Substitutions in a minibinder against a NUDIX domain protein

The starting design is a 64-residue minibinder that lays its third strand alongside a strand of the target, a NUDIX domain-containing protein from Sphingomonadales. All structures and binding effects here are model predictions, not experimental findings.

Target sequence: MPSSISRHERSDGAARLIRAGMWLSHGLRRLYWFVVRPVTRGVRAIPVTPDGRVVLVRHSYVPGWHLPGGGWEAGEAAESAMLRELREEIGLVSHGSVTWLEEYFHRPNHKRDTVQLFHVADVVVVPRLSLEIEAVAAWPPDALPADATAATRRQVAQWVLRAGADGGT

Starting sequence: MEVYEVNADNIERDVLEFARRFGPELYEEALEPLEELKERFPDAKRFRLVLYPDGDLEVVVSPP

Backbone model:
């Protein structure tokens, strides 16, 4: 669900009528969601270029650099959703192996957000910037940008340690 | 950031130690998702609790 309604606000008569109709429909749906409280599911990836750099994104409305990812709908396999999000966010063209790294719960509030994290080797990307994707860049895993999020730092560091252990550093 | 390992055979004990060290309110916050992950990953031997400086908590399972 895009949270960009405020970014794309157009104050005219048609926009006002559309918003009123959406509010009525959303009011009923919001009551349903408030009562049901479905679990939200997400995917994220550590996409690594052939020369060993990690591809990160910067969104327009979220501070800092972070790993690409998004939510997925029921019935879609997590790996398939992750690859779809990479095509959408970083312009993924091709990739090597995909490895599941972890699943984690993130507890910032009442929501039960669970996220599956993957490593994706040998990515080739053609970045496509948008209103929501402000920047895409590849970074050395030992020299992430200063404003990379703490979760990004943890997940990349743990991937590096796991890769070293598997290969005998 | 703090990373704390939880043994799947001793979840309640390890979570109690975690909560004793970092705050008693974290006991229920960590225990509920750990029990759910144990149910979904019955072969998992260890879990991790990650406490960030802003107070966010992650409860993590990885391959063996």
């Amino acid at each position: 669900m895009p949270s960009s309604i405020s970014r794309h606000e157009r104050s005219d008569g048609a926009a006002r009528l559309i918003r009123a109709g959406m509010w009525l429909s959303h009011g009923l749906r919001r009551l349903y969601w408030f009562v049901v409280r479905p679990v939200t599911r997400g995917v994220r990836a550590i996409p690594v270029t052939p020369d060993g750099r990690v591809v990160l994104v910067r969104h327009s409305y979220v501070p800092g650099w972070h790993l690409p990812g998004g939510g997925w709908e029921a019935g879609e396999a997590a790996e398939s959703a992750m690859l779809r999000e990479l095509r959408e966010e970083i312009g993924l063209v091709s990739h090597g192996s995909v490895t599941w790294l972890e699943e984690y719960f993130h507890r910032p509030n009442h929501k039960r957000d669970t996220v599956q994290l993957f490593h994706v080797a040998d990515v080739v990307v053609v970045p496509r910037l948008s209103l929501e994707i402000e920047a895409v860049a590849a970074w050395p895993p030992d020299a992430l940008p200063a404003d990379a999020t703490a979760a990004t730092r943890r997940q990349v560091a743990q991937w590096v340690l796991r890769a070293g252990a598997d290969g005998g550093t | 950031m703090e990373v704390y390992e939880v043994n799947a055979d001793n979840i309640e004990r390890d979570v109690l130690e975690f909560a004793r060290r970092f705050g008693p309110e974290l006991y229920e916050e960590a225990l509920e998702p750990l029990e759910e992950l144990k149910e979904r990953f019955p072969d998992a031997k260890r879990f991790r609790l990650v406490l960030y400086p802003d107070g966010d908590l992650e409860v993590v399972v990885s391959p063996p």

Residues numbered 100 or above are the target's, and the rest are the binder's. L57, V59 and V61 form backbone hydrogen bonds with target R107, F105 and E103. The binder's second helix covers F105 and makes salt bridges to E103 and R107, while its second strand reaches the helical target residues A150, A151, R154 and Q158. Each design makes one substitution in the parent sequence, the best one so far.

Design 1. Given L37F, the model expects improved binding. In the second helix, leucine touches only target F105, whereas phenylalanine also reaches E103 and Y104. The broader ring probably covers the target strand more fully. L37F enters the parent sequence.

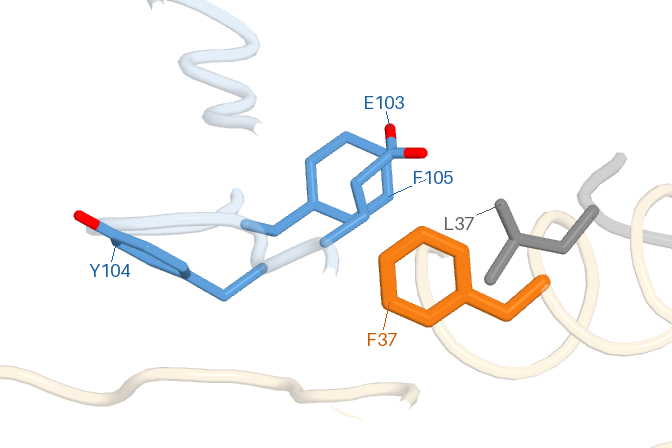
L37F beside target E103, Y104 and F105, with the old side chain gray, the new one orange and target residues blue. These views use one predicted model apiece and draw its polar contacts as dashes; the text goes by what most predictions agree on, which may be fewer bonds.

Design 2. After S62R, predicted affinity is much lower. The third-strand serine rests against target E102. Arginine instead hydrogen bonds to Q158 and brings its positive charge near R162, which loses contact with binder P63. Crowding, aggravated by repulsion, may outweigh the new bond. S62 stays.

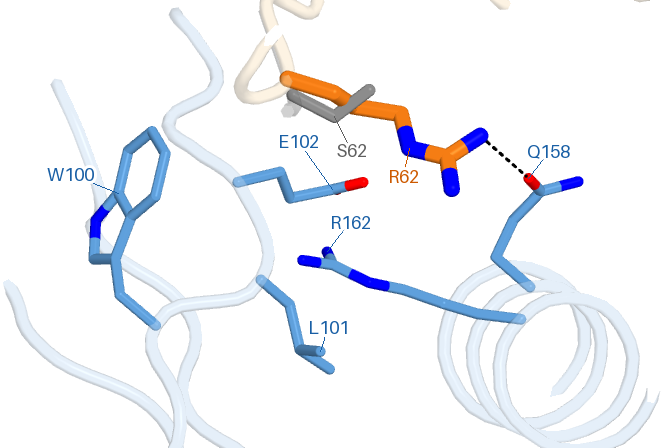
S62R with target W100, L101, E102, Q158 and R162.

Design 3. With S62H, computed binding comes out weaker than for the parent. Histidine keeps the E102 contact, and binder F41 and Y52 gain contacts with E103 and R154, but P63 again loses R162. Since histidine is mostly uncharged, bulk alone may be enough to disturb this end of the strand. Serine is retained.

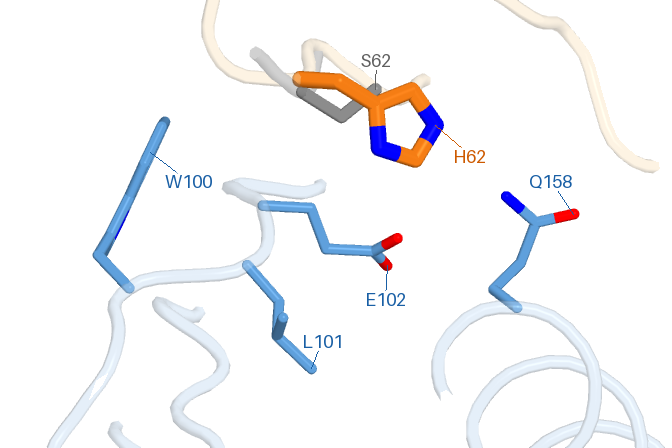
S62H with target W100, L101, E102 and Q158.

Design 4. As modelled, E58K is a large loss for binding. The third-strand glutamate lies against target Y104 and forms a salt bridge with R154. Lysine keeps Y104 but cannot pair with an arginine. Binder M1 and V50 also lose R154, and Y52 loses A150, suggesting that the charge reversal loosens the whole patch. The substitution is dropped.

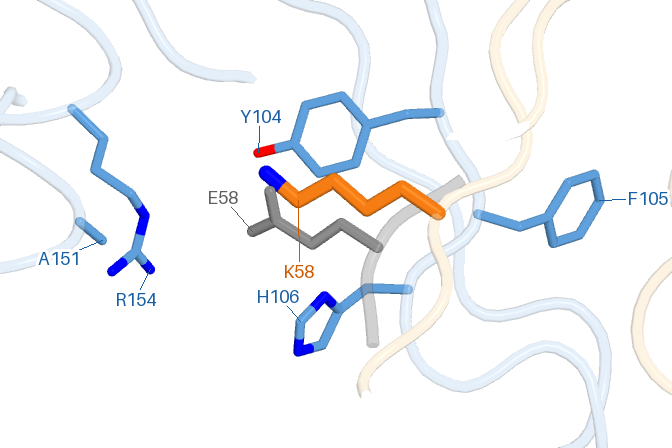
E58K with target Y104, F105, H106, A151 and R154.

Design 5. Following Y52S, the target is predicted to be bound far less well. From the second strand, tyrosine covers target A150 and A151 and hydrogen bonds to R154. Serine makes no lasting contact, presumably being too short to reach that surface. Y52 stays.

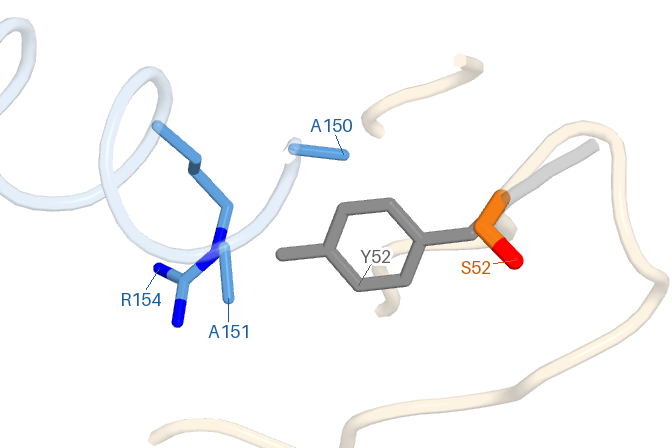
Y52S with target A150, A151 and R154.

Design 6. The P63A variant is predicted to bind more strongly than its parent. Proline, at the end of the third strand, touches target W100, L101 and R162. Alanine still touches W100 and L101, and its backbone hydrogen bonds to L101 and R162, although S62 eases away from E102. Unlike proline, alanine has a backbone NH to donate, which likely lets the strand pairing extend. P63A is carried forward.

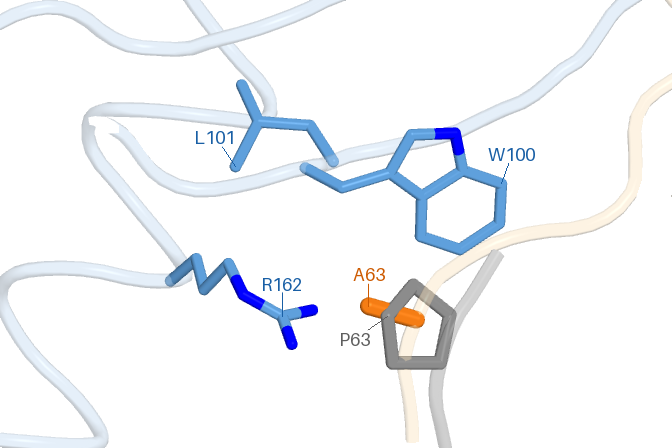
P63A with target W100, L101 and R162.

Design 7. Given P33M, the model expects greatly diminished binding. Both residues meet target F105 from the second helix. Binder F41 even gains a contact with E103, and the G55 backbone a hydrogen bond to R107, so the contacts do not explain the loss. Proline is kept.

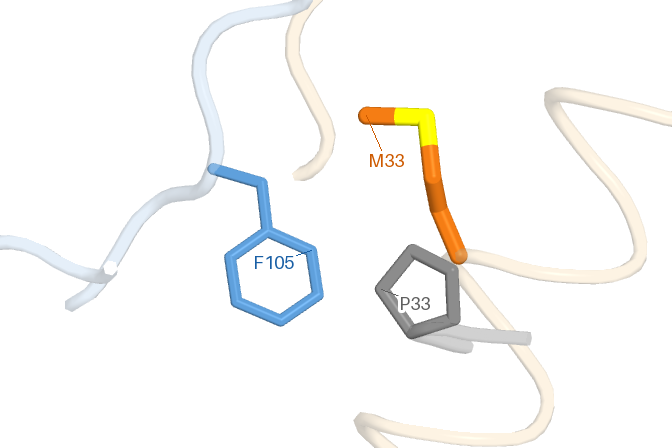
P33M with target F105.

Design 8. After S62I, computed affinity is much lower. Serine now only grazes target W100, L101 and E102. Isoleucine grazes these plus Q158 and R162, and the A63 backbone loses its hydrogen bond to R162. As with arginine and histidine, a larger residue seems to separate its neighbour from R162. The parent is unchanged.

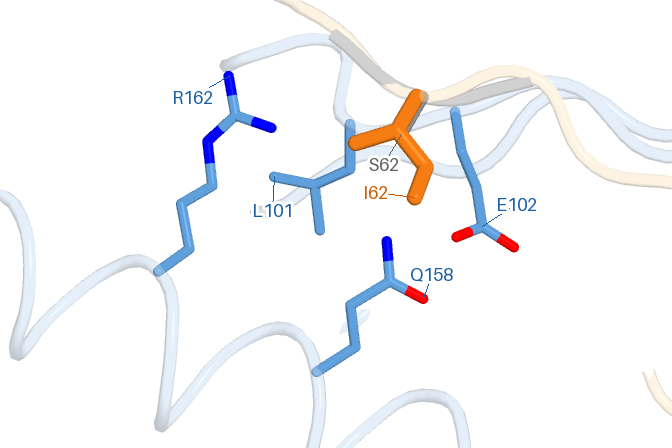
S62I with target L101, E102, Q158 and R162.

Design 9. With E58D, predicted binding comes out stronger than for the parent. Aspartate preserves the Y104 contact and the R154 salt bridge, and adds a hydrogen bond to H106 that glutamate lacks in this parent. The shorter acid appears better placed to serve both partners. E58D joins the parent sequence.

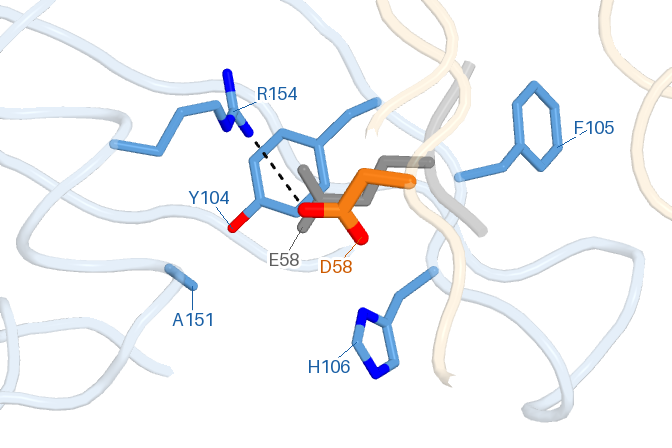
E58D with target Y104, F105, H106, A151 and R154.

Design 10. As modelled, F37Y is a loss for binding. Phenylalanine lies across target E103, Y104 and F105. Tyrosine still leans on E103 and F105, and hydrogen bonds to E103 and the backbone of Y104 and F105, but no longer sits snugly against Y104. Those bonds may not repay the cost of stripping water from the hydroxyl. F37 stays.

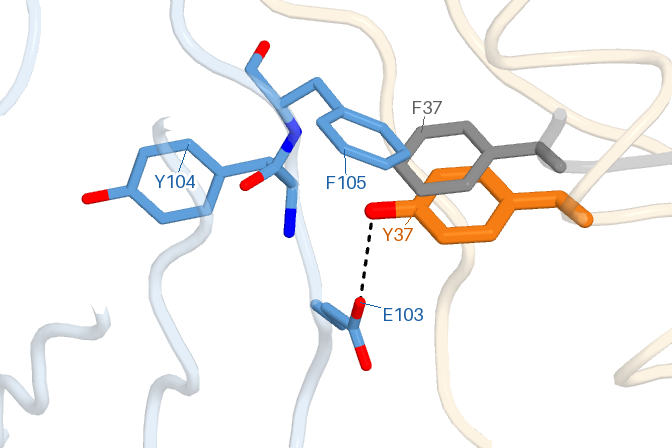
F37Y with target E103, Y104 and F105.

Design 11. Following Y52F, the target is predicted to be bound about as well as by the parent. The ring still covers A150 and A151, while the hydrogen bond to R154 disappears, as does the salt bridge between binder D58 and R154. The ring therefore seems to matter more than its hydroxyl. With no clear gain, tyrosine is retained.

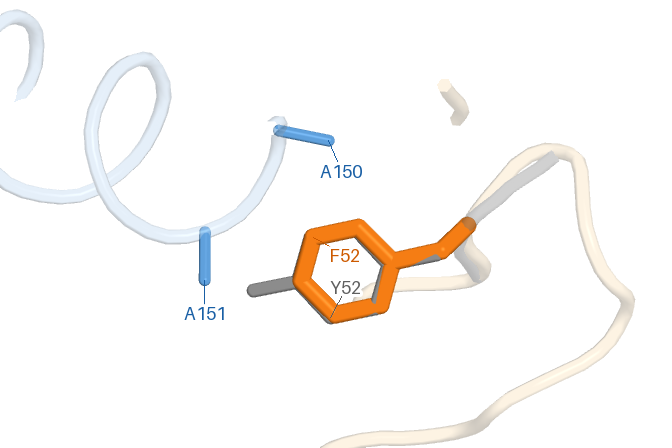
Y52F with target A150 and A151, the old binder overlaid on the new pose.

Design 12. The E29D variant is predicted to bind about as strongly as its parent. Either acid in this second-helix position rests against target R107. Charge and contact are preserved, so the difference in length apparently matters little. E29 stays.

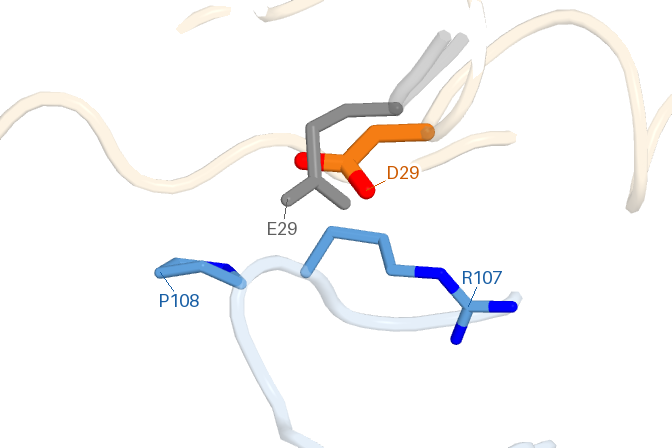
E29D with target R107 and P108.

Design 13. Given Y52W, the model expects sharply diminished binding. Tryptophan touches target A150, A151 and R154, but the hydrogen bond to R154 and the D58 salt bridge are lost. Elsewhere, the E29 backbone bonds to R107 and E32 pairs with R112. Phenylalanine loses the same R154 bonds without penalty, so the larger ring may simply fit poorly and shift the binder. Tryptophan is not adopted.

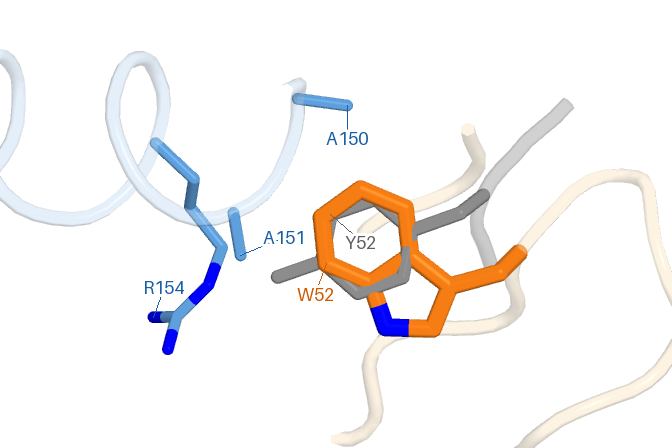
Y52W with target A150, A151 and R154.

Design 14. After Y52K, predicted affinity is much lower. Lysine leaves A150, A151 and R154 and hydrogen bonds to H106 instead. Binder V50 loses R154, and D58 loses both Y104 and its salt bridge. A flexible, positive side chain is probably a poor cover for the alanines, especially beside an arginine. The parent keeps Y52.

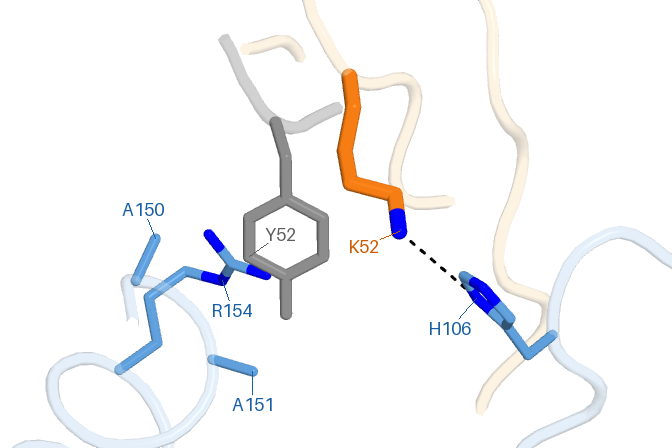
Y52K with target H106, A150, A151 and R154.

Design 15. With F37H, computed binding comes out weaker than for the parent. Histidine holds on to target F105 but gives up E103 and Y104. Its smaller, more polar ring seems unable to cover the same stretch of strand. Phenylalanine is retained.

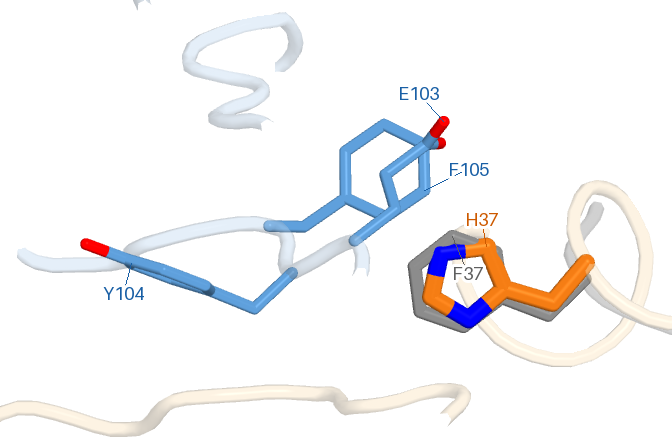
F37H with target E103, Y104 and F105.

Design 16. As modelled, F37T is a large loss for binding. In place of the ring's broad contact, threonine only brushes target E103. Binder F41 picks up E103, but E36 loses F105, and D58 and V60 lose Y104. A short side chain likely leaves a gap that unsettles the neighbouring contacts. F37 stays.

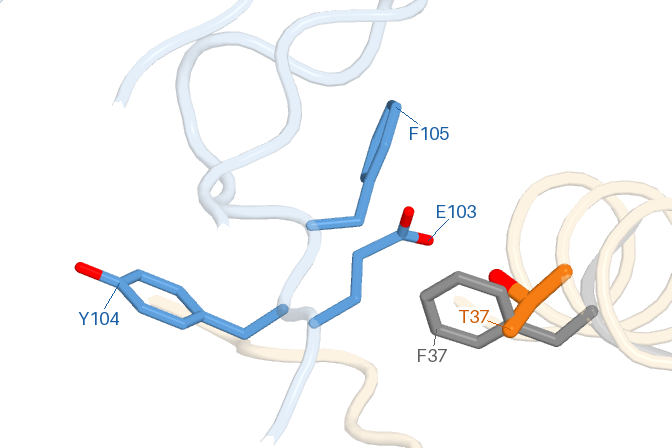
F37T with target E103, Y104 and F105.

Design 17. Following V61Q, the target is predicted to be bound far less well. The backbone hydrogen bond to E103 survives, but the side-chain contact with it does not. Binder F37 also loses Y104, and F41 loses W100. Valine, which is nonpolar and favors strands, probably supports these rings better than glutamine can. The substitution is dropped.

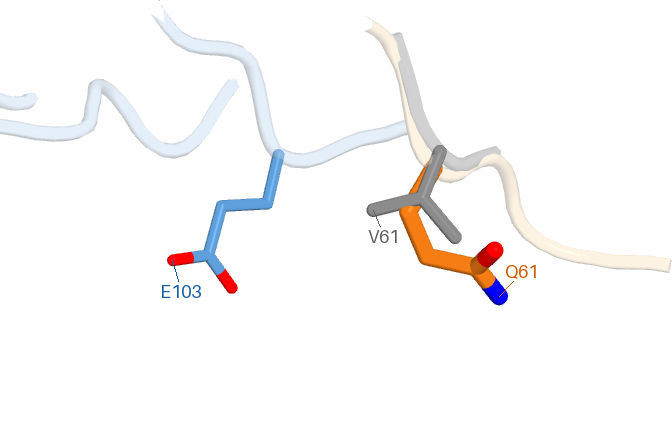
V61Q with target E103.

Design 18. The Y52I variant is predicted to bind much less strongly than its parent. Isoleucine gives up A150, A151 and R154 and only skims H106, while binder D58 loses Y104. Being hydrophobic appears insufficient without the reach and flat face of a six-membered ring. Y52 stays.

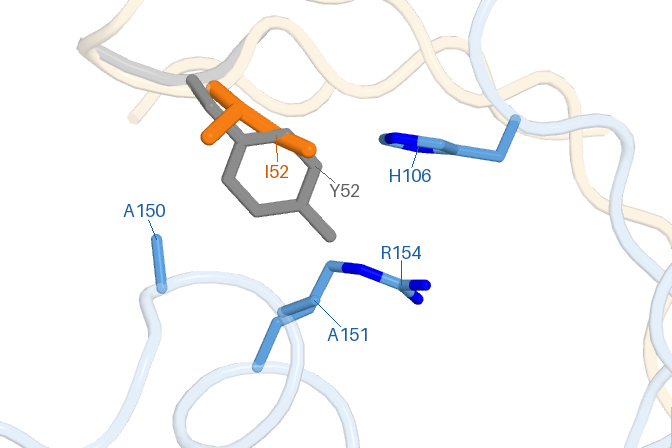
Y52I with target H106, A150, A151 and R154.

The best design overall is design 9, which combines L37F, P63A and E58D. It is predicted to bind far better than the starting design, and its interface is modelled with confidence.

Final sequence: MEVYEVNADNIERDVLEFARRFGPELYEEALEPLEEFKERFPDAKRFRLVLYPDGDLDVVVSAP

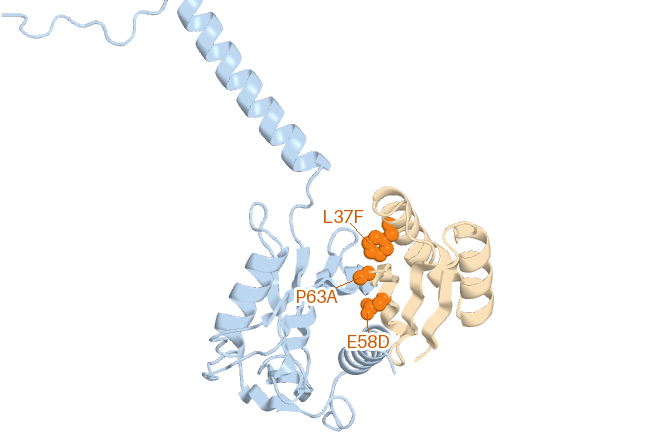
The final complex, with the target pale blue, the binder pale orange and side chains that differ from the start as orange spheres.

Against this target, the predictions favor a binder strand paired with the target strand from L101 to R107, through the backbones of positions 57, 59, 61 and 63. Alanine is preferred to proline at 63, apparently because it extends that pairing. Valine is preferred to glutamine at 61, and a small serine to any of the bulkier residues tried at 62.

Over target E103, Y104 and F105, the predictions favor phenylalanine at binder position 37, ahead of leucine and the more polar tyrosine, histidine and threonine. Nearby, proline outperforms methionine at 33 for unclear reasons, and either acid serves at 29.

Toward the target helix, they favor tyrosine or phenylalanine at 52 to cover A150 and A151, and an acid at 58, preferably aspartate, to engage H106 and R154. They disfavor oversized or nonaromatic residues at 52 and positive charge near R154 or R162. Extra hydrogen bonds alone are no guide, since several designs gain them and still lose predicted affinity.